Biochemist: The target is galactose-6-phosphate isomerase subunit LacA from Enterococcus faecalis: MRVILGSDLDGIKLKAEMKQYLLQEKVEVIDKSESASEDFIEATLAVAHEVLKDTESLGIVFDGYGAGSFMTAAKIKGMIVAELSDERSAYMAREHNNARMITVGAKIVGTELAKNIIKEFLTGHYAGGRHQIRVDMLNKMA

The starting binder is a 119-residue nanobody: QLQLVESGGGLVQAGGSLRLSCTASGRTSSMGWFRQGPGKEREFVALIVVSVGVTYYADSVKGRFTISRDNAKNTLYLQMNSLKSEDTAVYYCAASAAYGGSGIRILYWGKGTRVTVSS

Predicted starting complex, target first:
């Protein structure tokens, strides 16, 4: 599993902290914004295009409030994106919506909350729960 | 389900002004405008984060367009000044809002309003 990171100037510090956390957890990271994009649009598109190259990659974009990156990603065909500011929403985005990409506002969440959001987002993927839960729900509807 | 209704589109001469409106049927966390010109992909124009009033603009409209919101009327505005022929497009209102009780936000779209800038 690969985690694809991006940010604008507002999100660059939080992205760098989360990149270091992920590397310490031995997660494969691809950083599309090493020099920080000044434009959340370009950062978001770079992450989304990389995520869409396979079925297992997950994307995280950091900007000021999460809204610009979310709106940008949500218009991309094939991309399921969630705008998150807490751990429960991160869990629900993987479990219920099969989100492949999340956006996080650096002016809304601190370092420890961001770690918890990312952990919940990635844990749903590792447990295989995302497609298992959706398949179970669909089968029960028949 | 959140509904978004745009209005205010029309024909205007280059250099002129137009104000678009978008009324939302419920609470939103962010609202914005996108546009799709002839033969082009839909592109970002402007957005506002409702709770704090922070705004963002595409470079192509910065200084000419102003996004604002009337919280009492739950209505988003786009004031478009110094219009150019390249601003000709269908303008779509977009809003981020919570879906159900989960706290997950999804993006809703209006049906669009046409703006034509004649030379």
């Amino acid at each position: 599993m690969r985690v694809i990171l991006g940010s604008d100037l507002d999100g660059i510090k939080l992205k760098a902290e989360m990149k270091q956390y992920l590397l310490q957890e031995k997660v494969e990271v691809i950083d599309k914004s090493e020099s920080a994009s000044e434009d959340f649009i370009e950062a978001t598109l770079a992450v989304a295009h990389e995520v869409l190259k396979d079925t297992e990659s997950l994307g995280i974009v950091f900007d000021g409030y999460g809204a610009g990156s979310f709106m940008t990603a949500a218009k991309i065909k094939g991309m399921i994106v969630a705008e998150l500011s807490d751990e429960r929403s991160a869990y629900m985005a993987r479990e219920h919506n099969n989100a492949r990409m999340i956006t996080v506002g650096a002016k809304i969440v601190g370092t420890e909350l961001a770690k918890n959001i990312i952990k919940e987002f990635l844990t749903g993927h590792y447990a295989g729960g995302r497609h298992q839960i959706r398949v179970d729900m669909l089968n029960k509807m028949a | 389900q959140l509904q978004l209704v745009e209005s205010g589109g029309g024909l205007v001469q280059a250099g002129g002004s137009l104000r678009l409106s978008c009324t939302a049927s419920g609470r939103t966390s962010s609202m914005g405008w996108f546009r799709q010109g002839p033969g082009k992909e839909r592109e970002f124009v402007a957005l506002i984060v409702v709770s704090v009033g922070v705004t963002y603009y595409a470079d192509s409209v910065k200084g000419r367009f102003t996004i604002s919101r009337d919280n009492a009327k739950n209505t988003l505005y786009l004031q478009m000044n110094s219009l150019k022929s390249e601003d000709t497009a269908v303008y779509y209102c977009a809003a981020s809002a919570a879906y159900g009780g989960s706290g997950i936000r999804i993006l809703y779209w209006g049906k669009g309003t046409r703006v034509t800038v004649s030379s």

What is the site like?

Structural biologist: It is mostly helical. The target offers nonpolar and aromatic residues, including Phe40, Tyr65, Phe70 and Met71, alongside charged Glu38, Asp39, Lys75 and Glu83. Nanobody numbering here is sequential, following no antibody scheme. All structures and effects on binding are computed, not measured.

Biochemist: The first mutant swaps the binder's Ser29 to Thr in CDR1 and Ser96 to Thr in CDR3. Does that weaken or strengthen the predicted association?

Structural biologist: The starting nanobody has no reliable placement on the target, so neither serine has assignable contacts. The pair weakens the predicted association. The mutant's placement is also uncertain, leaving no structural explanation.

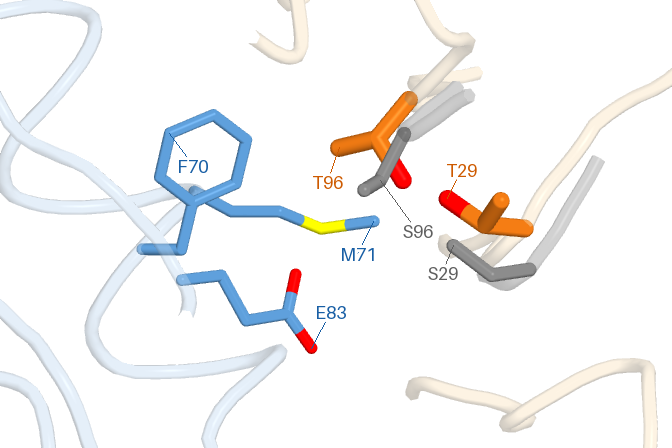
Ser96 to Thr and Ser29 to Thr, with old side chains gray, new ones orange, and target Phe70, Met71 and Glu83 blue. In every panel, a dashed line is a polar contact in that particular model; the description keeps to bonds found in a majority of the models.

Biochemist: Is Arg105 to Phe, in CDR3, an improvement over the start?

Structural biologist: No, it's a predicted step backward. An aromatic ring replaces a positive charge, and still no dependable pose emerges.

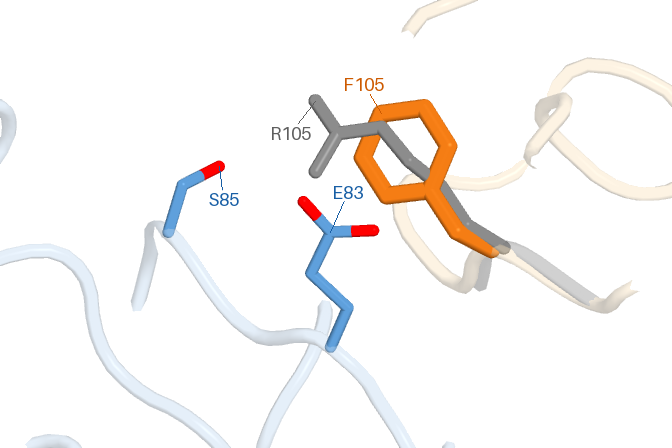
Arg105 to Phe, with target Glu83 and Ser85.

Biochemist: Would Arg105 to His make a stronger or a weaker candidate?

Structural biologist: Weaker, the model suggests. Histidine is shorter and mostly neutral, but without a settled pose I can't say whether that matters.

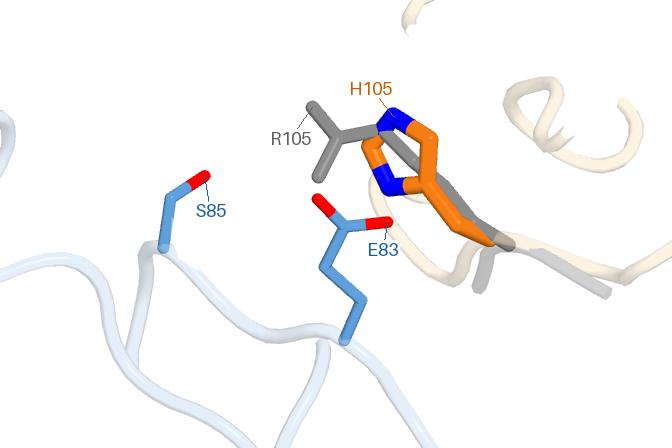
Arg105 to His, with target Glu83 and Ser85.

Biochemist: Hypothetically, would Gly53 to Asp in CDR2, with Ser96 to Lys, make binding worse or better?

Structural biologist: Worse, by prediction. The docking stays unresolved, and neither new charge can be singled out. The start remains the current lead.

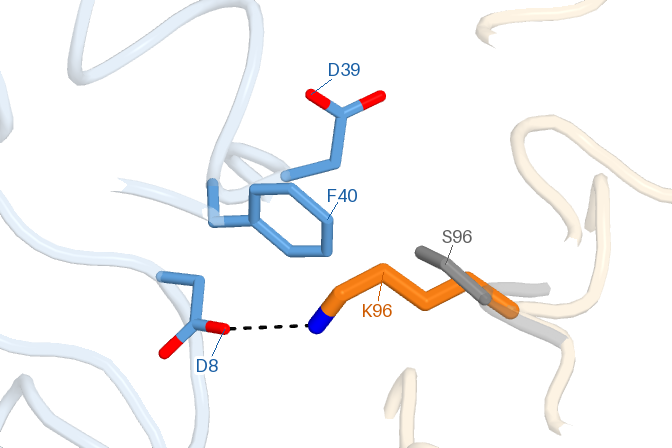
Ser96 to Lys, with the old binder laid onto the new pose and target Asp8, Asp39 and Phe40.

Biochemist: Does Ser96 to Thr with Arg105 to Lys weaken or strengthen the association?

Structural biologist: It strengthens it in the model, and this becomes the current lead. A credible pose appears: Thr96 rests against target Phe70 and Met71, while Lys105 lies against target Phe70 and Glu83, forming a salt bridge with the latter. Lysine's hydrocarbon stem and charged tip plausibly suit an acid beside a nonpolar patch, though this mutant alone can't separate the swaps.

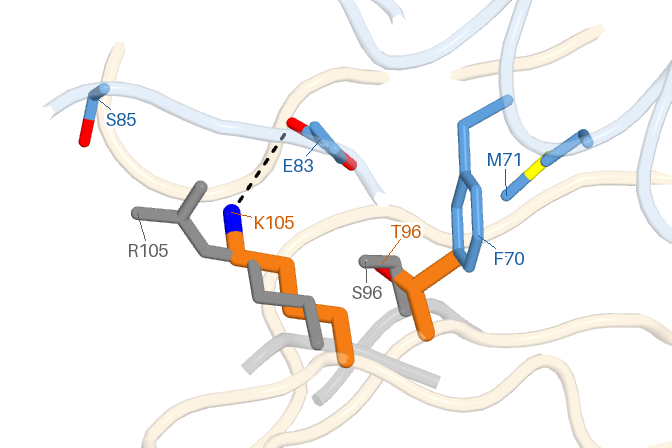
Arg105 to Lys and Ser96 to Thr, with target Phe70, Met71, Glu83 and Ser85.

Biochemist: Is Ile104 to Val an improvement over that lead?

Structural biologist: Ile104, in CDR3, sits against target Ala93. Valine is predicted to be a slight step backward. It only grazes target Asn97. Binder Tyr99 gains target Met137, but binder Phe34 and Val49 lose target Met71 and Tyr65, respectively. The shorter side chain probably fills its space less well.

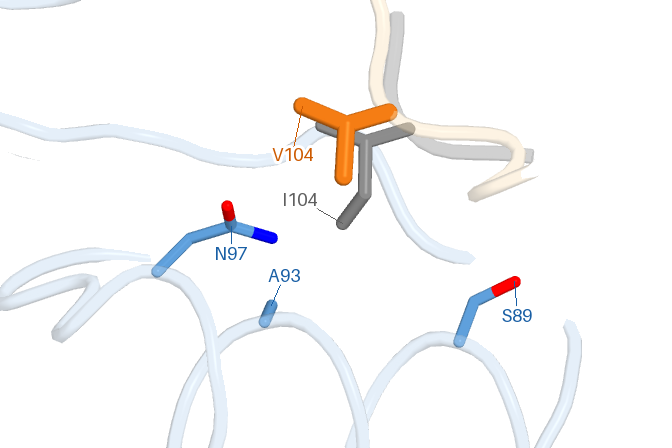
Ile104 to Val, with target Ser89, Ala93 and Asn97.

Biochemist: Would Ile106 to Leu, in the same loop, be a stronger or a weaker candidate?

Structural biologist: Ile106 meets target Leu138 and Met141. The mutant seems weaker in the prediction. Leucine keeps both partners, and the loop even adds contacts elsewhere, so the contacts don't explain the decline.

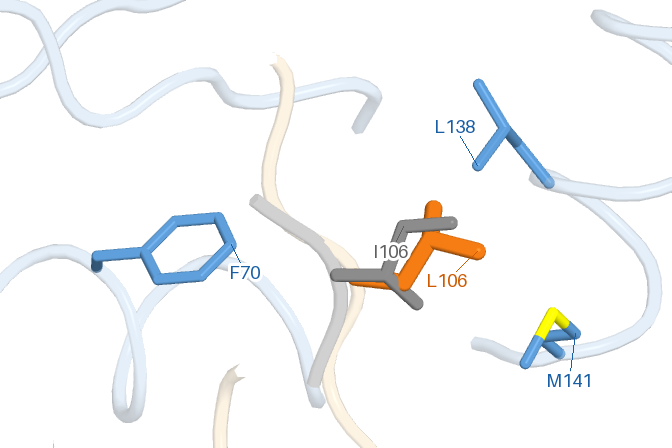
Ile106 to Leu, with target Phe70, Leu138 and Met141.

Biochemist: Would Val49 to Ile with Ala98 to Leu make binding worse or better?

Structural biologist: Val49, in CDR2, touches target Tyr65, while Ala98, in CDR3, has no consistent partner. Predicted binding is far worse, and the nanobody loses its defined placement. Both swaps add bulk, but this pair alone can't show which is responsible.

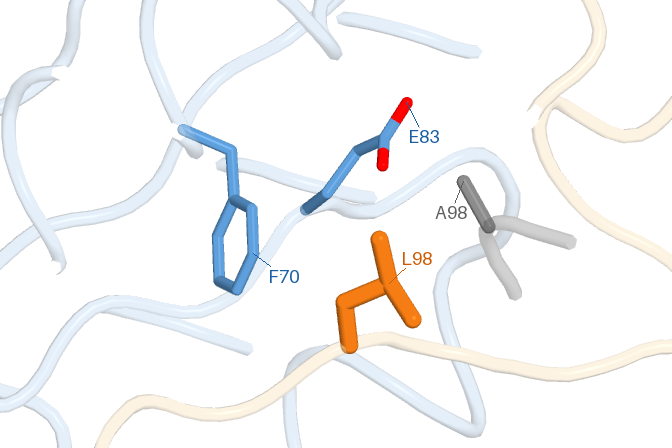
Ala98 to Leu, with the old binder laid onto the new pose and target Phe70 and Glu83.

Biochemist: Does Ser30 to Tyr with Leu107 to Met weaken or strengthen the association?

Structural biologist: Ser30, in CDR1, brushes target Ala67 and Met71, and Leu107, in CDR3, nestles against target Met71 and Ala74. The modelled association weakens greatly, with no trustworthy pose left. Tyrosine may crowd that helix, or flexible methionine may fit it less well than leucine.

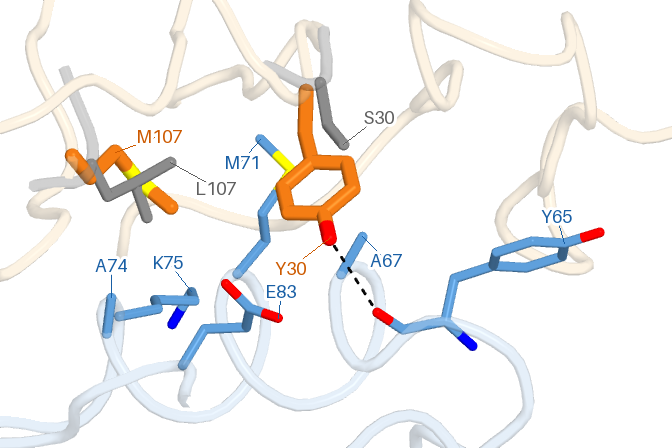
Leu107 to Met and Ser30 to Tyr, with target Tyr65, Ala67, Met71 and Ala74.

Biochemist: Is Ser30 to Phe with Val54 to Phe an improvement?

Structural biologist: Ser30 has those same light contacts, and Val54, in CDR2, leans on target Tyr65. This is a large predicted step backward, and the pose becomes uncertain again. Both mutants with a ring at binder position 30 fare badly, suggesting limited room, but each carries a second swap.

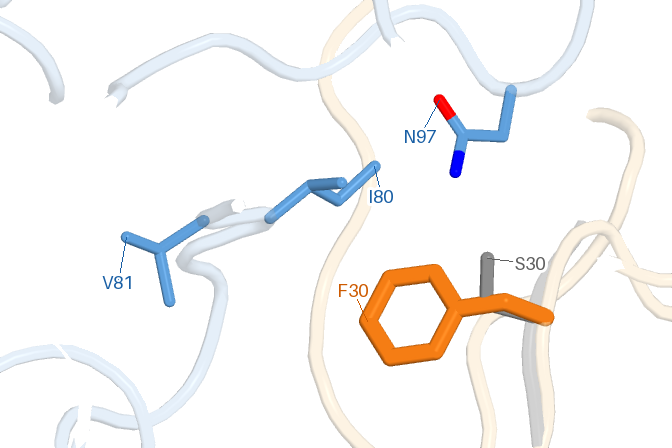
Ser30 to Phe, with the old binder laid onto the new pose and target Ile80, Val81 and Asn97.

Biochemist: Would Val50 to Thr be a stronger or a weaker candidate?

Structural biologist: Val50, in CDR2, makes no lasting target contact. The mutant seems equivalent in the model and isn't kept. Threonine finds no partner either, which may explain the tolerance, although binder Leu47 and Ser102 pick up contacts.

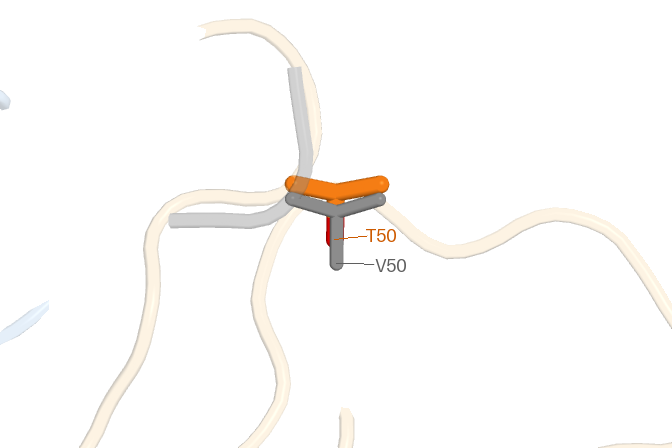
Val50 to Thr, with no target residue close enough to draw.

Biochemist: Hypothetically, would Ser102 to Gln make binding worse or better?

Structural biologist: Ser102, in CDR3, skims target Ser89 and Met92. Predicted binding is neither better nor worse, so serine stays. Glutamine holds no steady contact, suggesting those light touches contribute little.

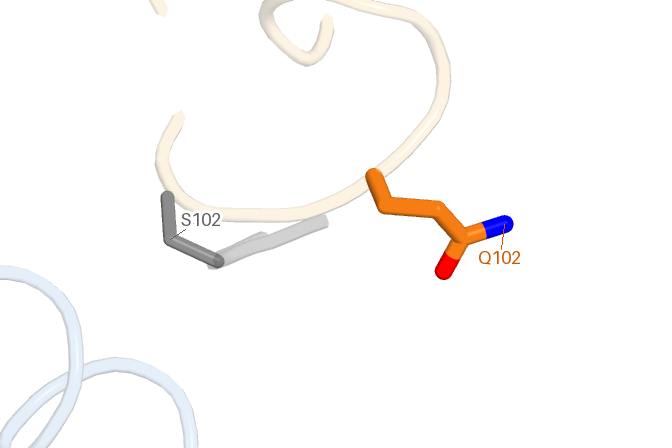
Ser102 to Gln, with the old binder laid onto the new pose and no target residue close enough to draw.

Biochemist: Does Lys105 to Ser with Ile106 to Gln weaken or strengthen the association?

Structural biologist: Lys105 touches target Phe70 and pairs with Glu83, while Ile106 meets target Leu138 and Met141. The swaps weaken the computed association. Ser105 keeps both neighbors, but a hydrogen bond replaces the salt bridge, and Gln106 merely grazes target Phe70. Losing the charge pair, the nonpolar packing or both probably outweighs contacts gained elsewhere.

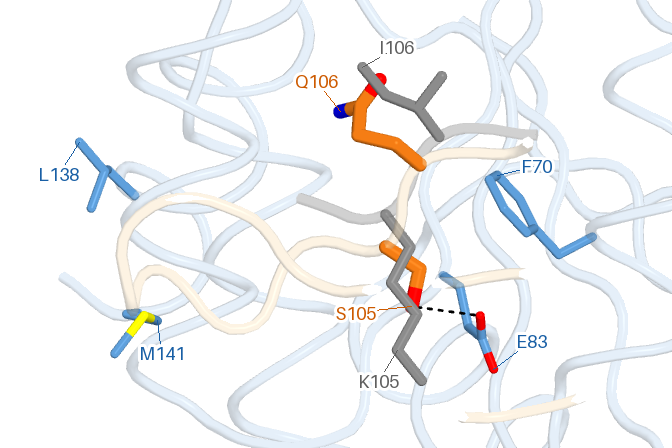
Lys105 to Ser and Ile106 to Gln, with target Phe70, Glu83, Leu138 and Met141.

Biochemist: Is the reversal Thr96 to Ser an improvement over the current lead?

Structural biologist: Thr96 contacts target Phe70 and Met71. Serine is predicted to be on par, so threonine stays. Of those partners, serine keeps only Phe70. This mutant differs from the start solely by Arg105 to Lys, so lysine appears to account for the earlier gain. Since arginine is also positive, shape presumably matters along with charge.

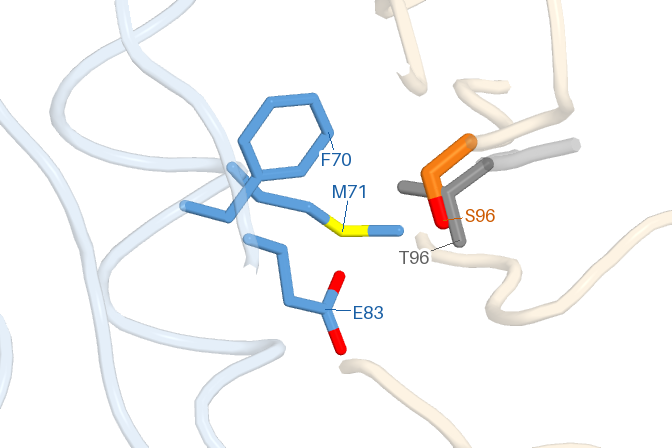
Thr96 to Ser, with target Phe70, Met71 and Glu83.

Biochemist: Would Val49 to Ile alone be a stronger or a weaker candidate?

Structural biologist: Val49 lies against target Tyr65. The mutant is predicted to be far stronger and becomes the current lead. Isoleucine has the same partner, so its extra carbon may simply cover the ring better. That points to Ala98 to Leu as the trouble in the earlier pair.

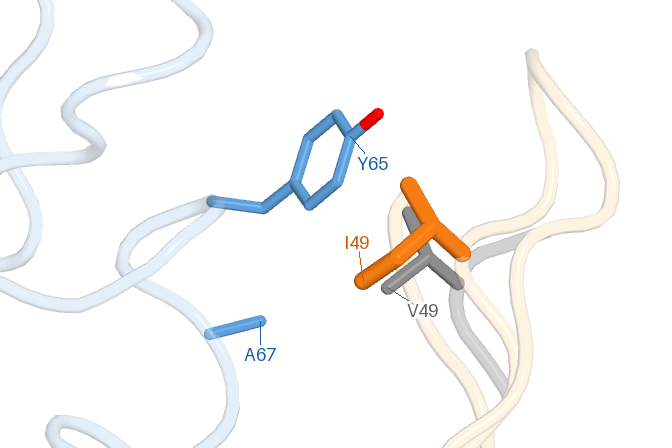
Val49 to Ile, with target Tyr65 and Ala67.

Biochemist: Would Ala95 to Val with Lys105 to Tyr make binding worse or better?

Structural biologist: Ala95, at the base of CDR3, lightly touches target Met71, and Lys105 still pairs with target Glu83. Expected binding is far worse, with no reliable pose. Tyrosine cannot form that salt bridge, and valine may add crowding, but their effects can't be separated.

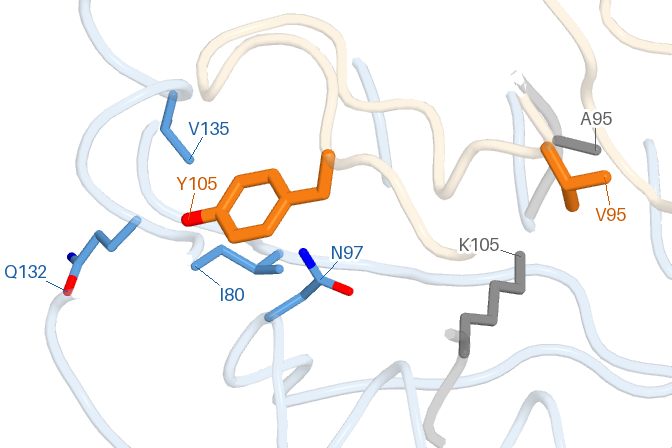
Lys105 to Tyr and Ala95 to Val, with the old binder laid onto the new pose and target Ile80, Asn97, Gln132 and Val135.

Biochemist: Does Ile106 to Thr weaken or strengthen the association?

Structural biologist: In the current lead, Ile106 only brushes target Phe70. The swap strengthens the predicted association and is kept. Threonine makes the same glancing contact, while binder framework residue Arg42 gains a backbone hydrogen bond with target Lys75. Threonine keeps isoleucine's branching near the backbone, which leucine and glutamine lack, with less nonpolar surface. That may suit a lightly buried position, though the local contacts don't establish it.

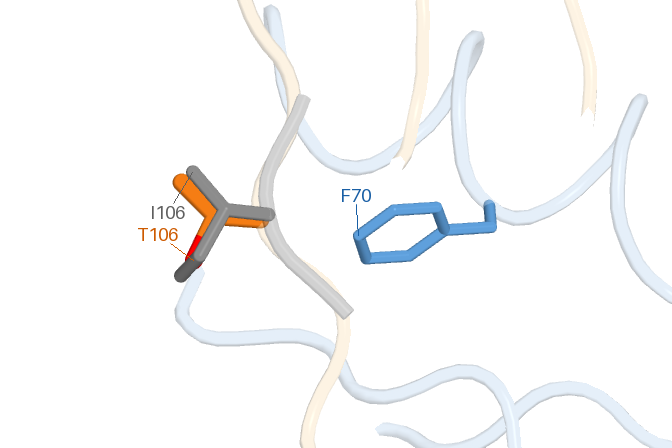
Ile106 to Thr, with target Phe70.

Biochemist: Which design comes out best overall?

Structural biologist: The one carrying Val49 to Ile, Ser96 to Thr, Arg105 to Lys and Ile106 to Thr: QLQLVESGGGLVQAGGSLRLSCTASGRTSSMGWFRQGPGKEREFVALIIVSVGVTYYADSVKGRFTISRDNAKNTLYLQMNSLKSEDTAVYYCAATAAYGGSGIKTLYWGKGTRVTVSS

Its predicted binding is far better than the start's, with moderate confidence in the interface.

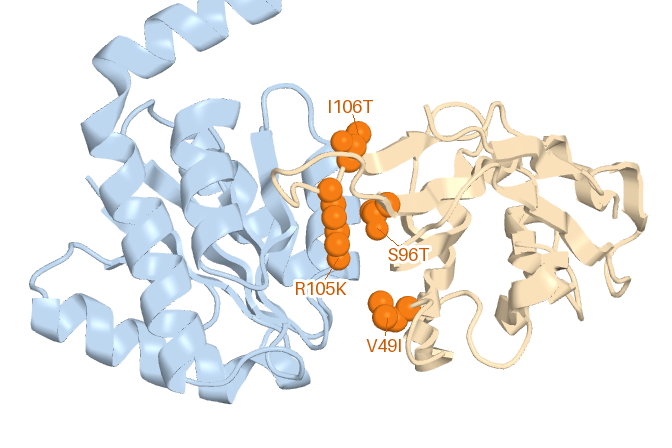
The whole final complex, with the target pale blue, the binder pale orange and side chains that differ from the start as orange spheres.

Biochemist: So what does this target want from a binder?

Structural biologist: The predictions favor broad nonpolar packing plus a well-fitted charge pair. The clearest preferences are binder Ile49 against target Tyr65 and binder Lys105 against target Glu83. Binder Val52, Val54 and Tyr56 also gather around that tyrosine, while the binder's framework Phe34, Phe44 and Leu47 cover a surface including target Phe40, Ile41 and Met71.

In CDR3, Leu107 and a small residue at 96, threonine or serine, meet the target helix bearing Phe70. Isoleucine is slightly favored over valine at binder position 104, beside target Ala93, and threonine is favored at 106.

The predictions argue against arginine, histidine or phenylalanine at binder position 105, and against leucine at 106 or, apparently, 98. Aromatic rings at 30 and 54 also look risky, though that evidence comes only from paired swaps.